User: What surface of TsaE does this antibody Fv cover? The target is the tRNA threonylcarbamoyladenosine biosynthesis protein from unclassified Candidatus Bipolaricaulota.

Target: MNRTVLAHTAEEMEELGVELADALRDGMVVSLIGELGAGKTTLVKGIAKGLLITDLVVSPSYTIYRPYRGGRLTLHHLDAYRVASLAELAEVGLDQLIPPDEGVTVIEWPERVPEIVDVSDIVVRITAREDGARQVEVSTR

Starting Fv: VH: QVQLVQSGAEVKKPGASVKVSCKASGYTSTTLYINWVRQAPGQGLEWMGEINLFRGKAYYDEKFQGRVTMTRDTSISTAYMELSRLRSDDTAVYYCARLEPLIFLIKEYWGQGTTVTVSS VL: DIQMTQSPSFLSASVGDRVTITCRASQSIVNRLAWYQQKPEKAPKRLIYKASNLDSGVPSRFSGSGSGTEFTLTISSLQPEDFATYYCQQMLILPYTFGQGTKLEIK

Model: It covers a helix bearing Glu19, Asp22 and Ala23, loops carrying Arg25 and Asp121, and neighbouring strands. HC and LC mark the binder's heavy and light chains, each numbered sequentially; residues without either label belong to the target. All structures and outcomes here are computed rather than measured, with each effect drawn from comparing predicted interfaces. The parent is the best design at each point.

User: Would isoleucine in place of LC Arg32 and histidine in place of LC Lys50 make the binder better?

Model: Probably not; predicted binding is far worse. In the parent, LC Arg32 forms a salt bridge with Asp22 and a hydrogen bond to the Val18 backbone, while LC Lys50 pairs with Glu19. The mutant has no reliable pose, but removing positive charge beside this acidic helix is a plausible cause.

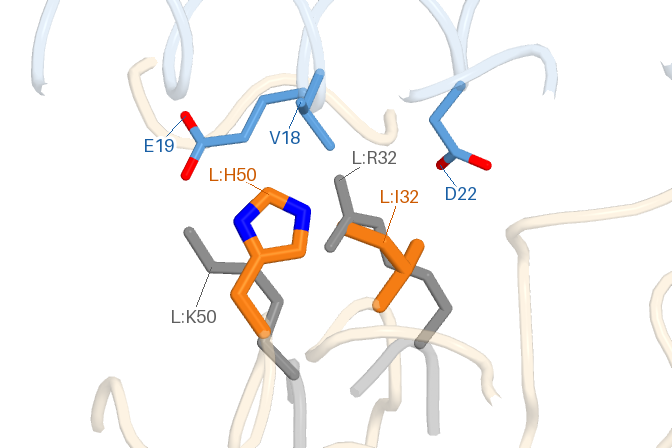
Isoleucine in place of LC Arg32 and histidine in place of LC Lys50 near Val18, Glu19 and Asp22, with old side chains gray, new ones orange and target residues blue. These views use one predicted model apiece and draw its polar contacts as dashes; the description keeps to bonds found in a majority of the models.

User: Do methionine in place of HC Ile103 and tyrosine in place of LC Leu94 leave binding unchanged?

Model: No, predicted binding drops sharply. HC Ile103 lies against Leu16, Glu19 and Leu20, and LC Leu94 against Arg25. The mutant cannot be placed confidently. Flexible methionine may fit the helix less well than branched isoleucine, though either mutation could be responsible.

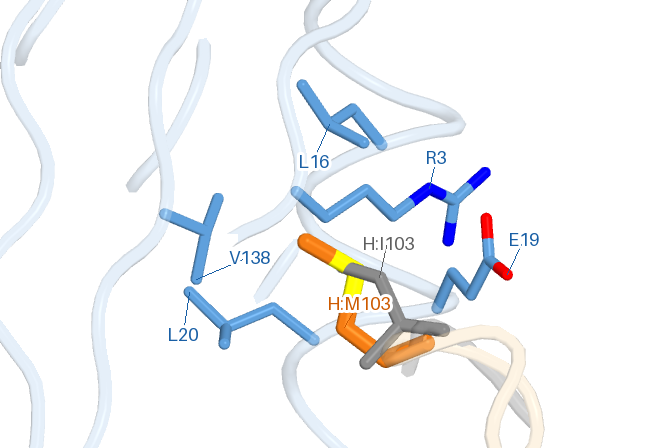
Methionine in place of HC Ile103, near Leu16, Glu19 and Leu20.

User: How does the mutant with phenylalanine in place of HC Tyr59 and asparagine in place of HC Pro101 compare with the parent?

Model: Its predicted affinity matches closely. HC position 59 loses its Arg25 contact and its hydrogen bond to the Asp26 backbone. The asparagine only grazes Asp22, where proline rests on both Asp22 and Ala23. New contacts from HC Arg55 to Gly27 and Pro99 may compensate.

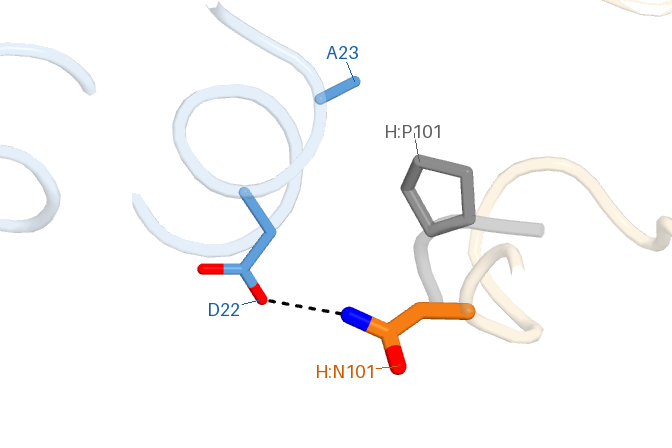
Asparagine in place of HC Pro101, near Asp22 and Ala23.

User: Do arginine in place of HC Lys57 and tyrosine in place of LC Met91 make the association less stable?

Model: No, the modelled association becomes more stable, and this mutant becomes the parent. Arginine hydrogen-bonds to the backbone of Asp26, a residue the lysine hardly reaches. Tyrosine lies against Asp22, whereas methionine has no lasting contact. LC Lys50 also gains a salt bridge with Glu15, and the LC Leu92 backbone bonds to Arg72. Greater reach may help at either mutated position.

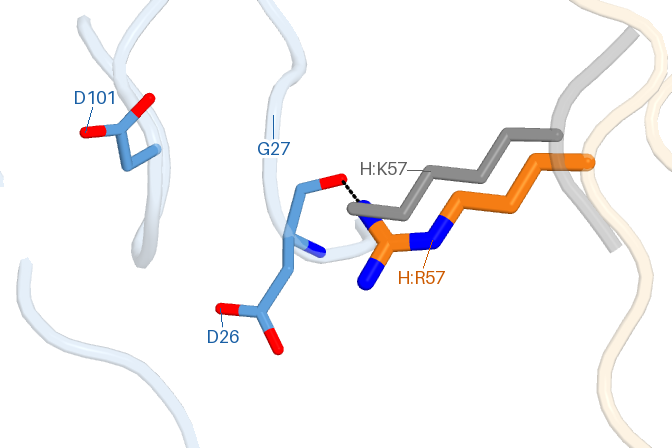
Arginine in place of HC Lys57, near Asp26, Gly27 and Asp101.

User: Is tryptophan in place of HC Leu32, with leucine in place of HC Arg57, an upgrade?

Model: No, it is a predicted downgrade. Tryptophan adds packing against Ala23, Ile122, Val138 and Thr140, but leucine cannot keep the hydrogen bond to Asp26, and HC Arg55 loses its bond to the Val119 backbone. These polar losses may outweigh the added packing.

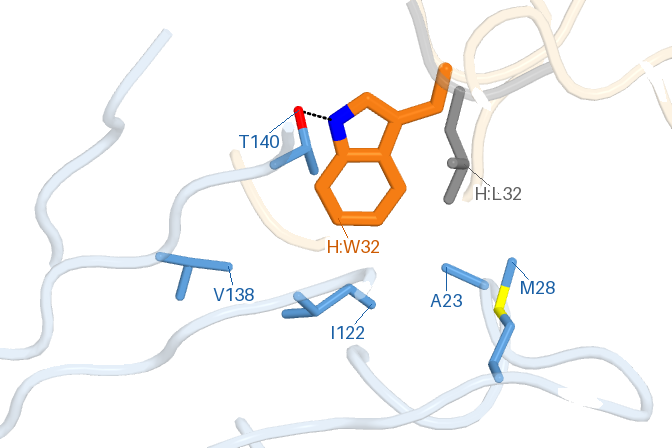
Tryptophan in place of HC Leu32, near Ala23, Ile122, Val138 and Thr140.

User: Would lysine in place of HC Ser29 and histidine in place of HC Glu100 improve the binder?

Model: Probably not; predicted binding looks unchanged. The longer lysine makes fuller contact with Met1, while neither residue at HC position 100 engages the target steadily. HC Tyr33 gains packing against Ala23 as LC Tyr91 loses it against Asp22, which suggests an even trade.

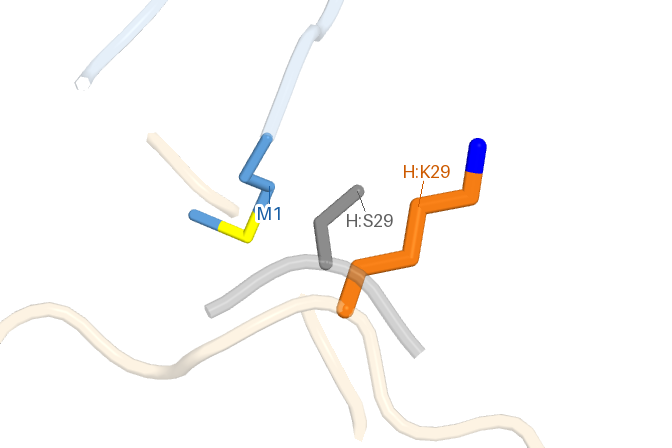
Lysine in place of HC Ser29, near Met1.

User: Do glycine in place of HC Tyr33 and tryptophan in place of LC Leu94 leave binding unchanged?

Model: Yes, it is about the same in the prediction. Glycine gives up the tyrosine's hydrogen bond to the Ala23 backbone and its contact with Arg25, while tryptophan still leans on Arg25. New hydrogen bonds from HC Ser29 and HC Thr30 to the target's end, at Thr140 and Arg141, may offset the missing ring.

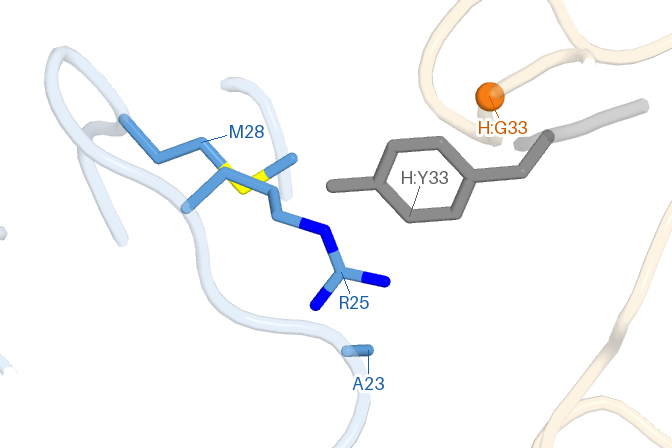
Glycine in place of HC Tyr33, near Ala23, Arg25 and Met28.

User: How does affinity compare with tyrosine in place of HC Glu50 and phenylalanine in place of LC Tyr91?

Model: It is predicted to fall far short of the parent's, and no dependable pose emerges. HC Glu50 forms a salt bridge with Arg25 that neutral tyrosine cannot reproduce. That seems the likelier cause, since phenylalanine retains a ring that could meet Asp22, but the two effects are not separated.

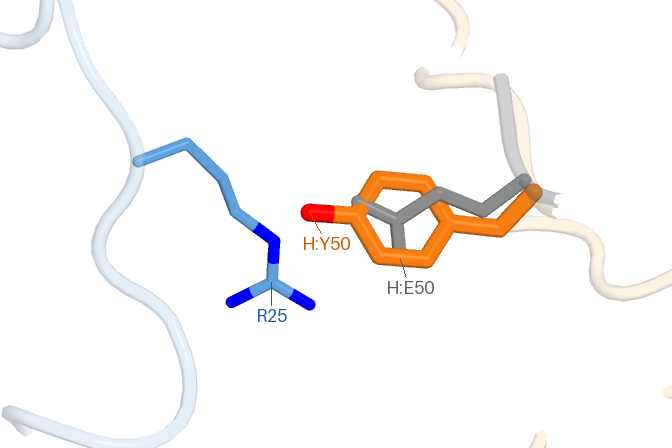
Tyrosine in place of HC Glu50 near Arg25, with the mutant overlaid on the parent's pose.

User: Do tyrosine in place of HC Phe54 and glycine in place of LC Arg32 destabilize the association?

Model: Yes, it is computed to be much less stable. In the parent, HC Phe54 rests against Asp121 and Arg141, and LC Arg32 grips Val18 and Asp22. The mutant's placement is uncertain. Losing the Asp22 salt bridge is again a suspect, although the added hydroxyl could also hurt.

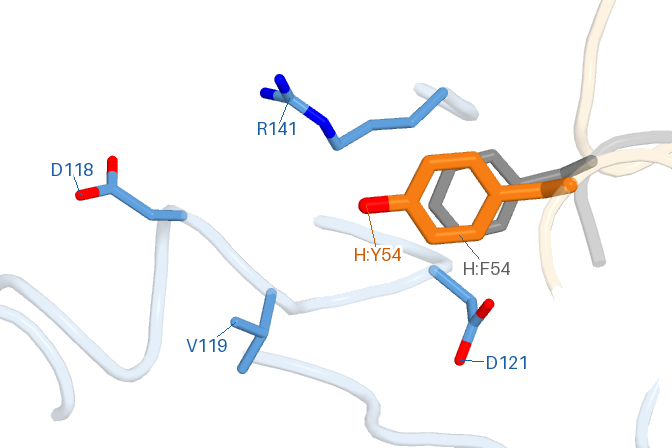
Tyrosine in place of HC Phe54, near Val119, Asp121 and Arg141.

User: Is proline in place of HC Leu102, with phenylalanine in place of LC Tyr96, an upgrade?

Model: Yes, it is a predicted upgrade, and both mutations carry forward. Proline loses the leucine's backbone hydrogen bond to Arg3, and phenylalanine trades a hydrogen bond to Arg25 for packing. Those changes alone do not explain the gain. Elsewhere, HC Asn52 bonds to Asp121, HC Arg55 bonds to the Gly27 backbone, and HC Phe54 meets Val119. Proline may stiffen the third heavy-chain loop and help the Fv settle differently.

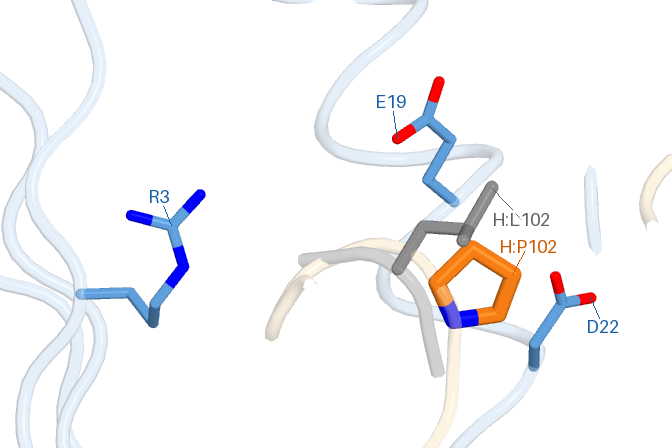
Proline in place of HC Leu102, near Arg3, Glu19 and Asp22.

User: Would lysine in place of LC Arg32 and tryptophan in place of LC Phe96 make it better?

Model: Probably not; modelled binding looks unchanged. Lysine loses the Val18 hydrogen bond but preserves the Asp22 salt bridge, and tryptophan maintains the packing against Arg25. This suggests that charge matters more at LC position 32 than arginine's particular shape.

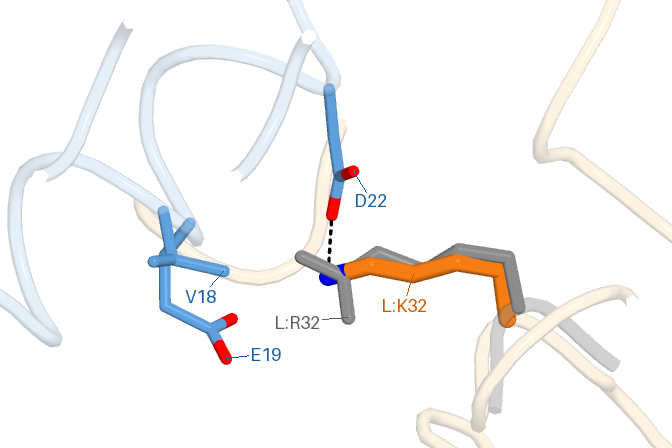
Lysine in place of LC Arg32, near Val18, Glu19 and Asp22.

User: Does binding stay the same with phenylalanine in place of HC Tyr33 and glutamine in place of LC Ile93?

Model: No, predicted binding goes up, making this the parent. Without the hydroxyl, the ring loses its bond to Ala23 but stays against Arg25 and adds Met28. Glutamine only brushes Arg72, where isoleucine makes fuller contact, and HC Arg57 loses its Asp26 hydrogen bond. A nonpolar ring may suit Met28, though neither mutation can be credited alone.

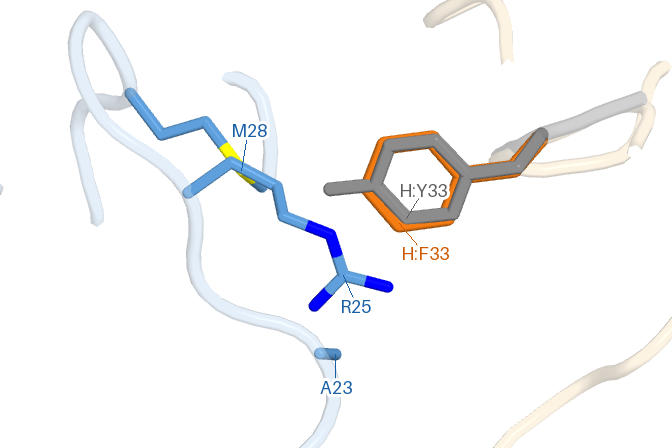
Phenylalanine in place of HC Tyr33, near Ala23, Arg25 and Met28.

User: How does valine in place of HC Phe104, with tyrosine in place of HC Ile106, compare with the parent?

Model: Expected affinity is much the same. The smaller valine only skims Ala23, Val138 and Thr140, which phenylalanine covers. Tyrosine meets Arg3 where isoleucine meets Met1, while HC Ile103 and HC Leu105 lose contacts with Arg3. The tyrosine and a new bond from LC Arg32 to the Gly50 backbone may balance these losses.

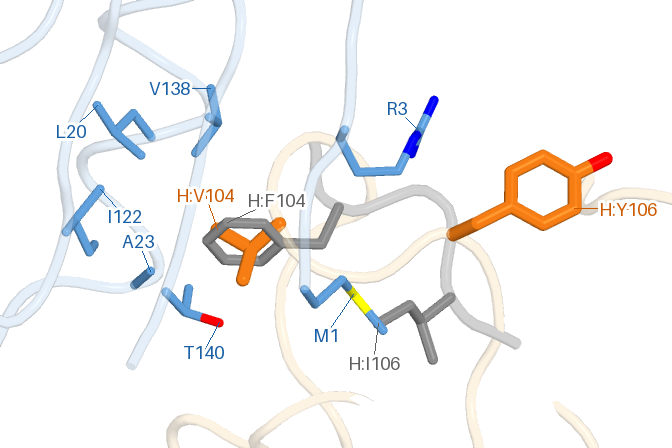
Valine in place of HC Phe104 and tyrosine in place of HC Ile106, near Met1, Arg3, Ala23, Val138 and Thr140.

User: Do isoleucines in place of HC Leu32 and LC Leu94 make the association less stable?

Model: No, computed stability is about the same. HC Ile32 keeps the Thr140 contact and adds Ile122, while LC Ile94 stays against Arg25. Both sites seem to tolerate different branching in a hydrophobic side chain of the same size.

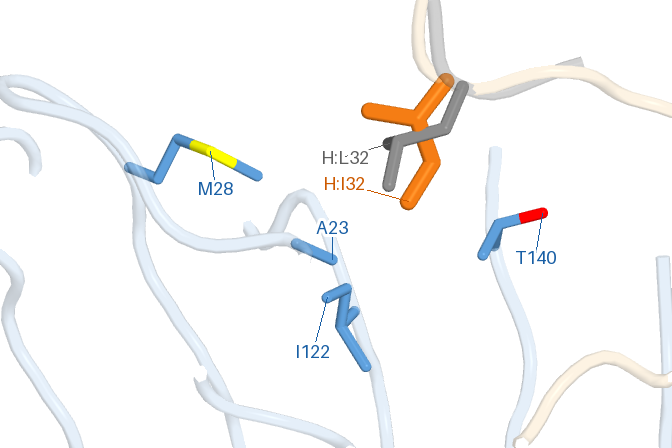
Isoleucine in place of HC Leu32, near Ile122 and Thr140.

User: Is glutamine in place of HC Leu105, with arginine in place of LC Lys50, an upgrade?

Model: No, it is a sideways move in the prediction. Glutamine gives up the Arg3 contact. Arginine pairs with Glu19 alone, whereas lysine bridges both Glu15 and Glu19. Extra packing, of arginine against Glu19 and HC Phe104 against Leu20, may make up the difference.

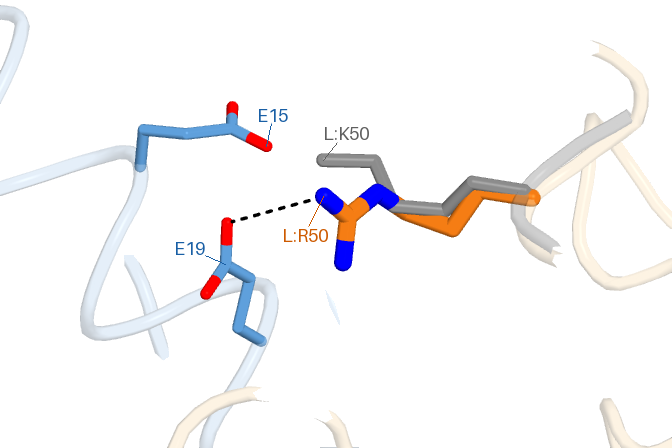
Arginine in place of LC Lys50, near Glu15 and Glu19.

User: Would histidine in place of HC Arg55 and leucine in place of LC Arg32 make the binder better?

Model: Probably not; predicted binding is far worse, with no trustworthy pose. In the parent, HC Arg55 pairs with Asp121 and bonds to the Gly27 and Val119 backbones, while LC Arg32 pairs with Asp22. Histidine is shorter and mostly neutral, and leucine is uncharged, so both salt bridges are probably lost.

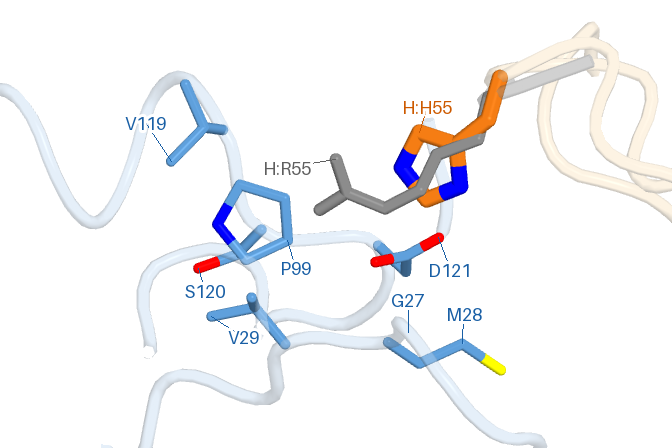
Histidine in place of HC Arg55 near Gly27, Val119 and Asp121, with the mutant overlaid on the parent's pose.

User: Which design is best overall?

Model: It is the one carrying HC Phe33, HC Arg57, HC Pro102, LC Tyr91, LC Gln93 and LC Phe96, predicted to bind far better than the start.

Final Fv: VH: QVQLVQSGAEVKKPGASVKVSCKASGYTSTTLFINWVRQAPGQGLEWMGEINLFRGRAYYDEKFQGRVTMTRDTSISTAYMELSRLRSDDTAVYYCARLEPPIFLIKEYWGQGTTVTVSS VL: DIQMTQSPSFLSASVGDRVTITCRASQSIVNRLAWYQQKPEKAPKRLIYKASNLDSGVPSRFSGSGSGTEFTLTISSLQPEDFATYYCQQYLQLPFTFGQGTKLEIK

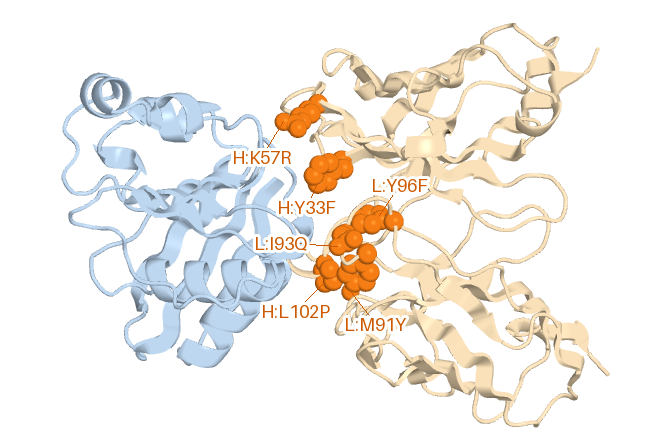
The final complex, with the target pale blue, the binder pale orange and side chains that differ from the start as orange spheres.

User: What does this target want from a binder?

Model: The predictions favor complementary charges: positive side chains at LC position 32 for Asp22 and LC position 50 for Glu19, HC Glu50 for Arg25, and HC Arg55 for Asp121. Around these they favor nonpolar packing, with HC Ile103 on the helix, HC Phe33 against Arg25 and Met28, and HC Phe54 beside Val119. At HC position 57, they favor a long hydrogen-bond donor near Asp26.

Because the mutations come in pairs, these individual preferences are inferences. The clearest thing to avoid is an uncharged residue at LC position 32, since every mutant with one is predicted to bind far worse. Replacing HC Glu50, HC Arg55 or HC Ile103 also looks risky, and extra bulk brings no dependable gain.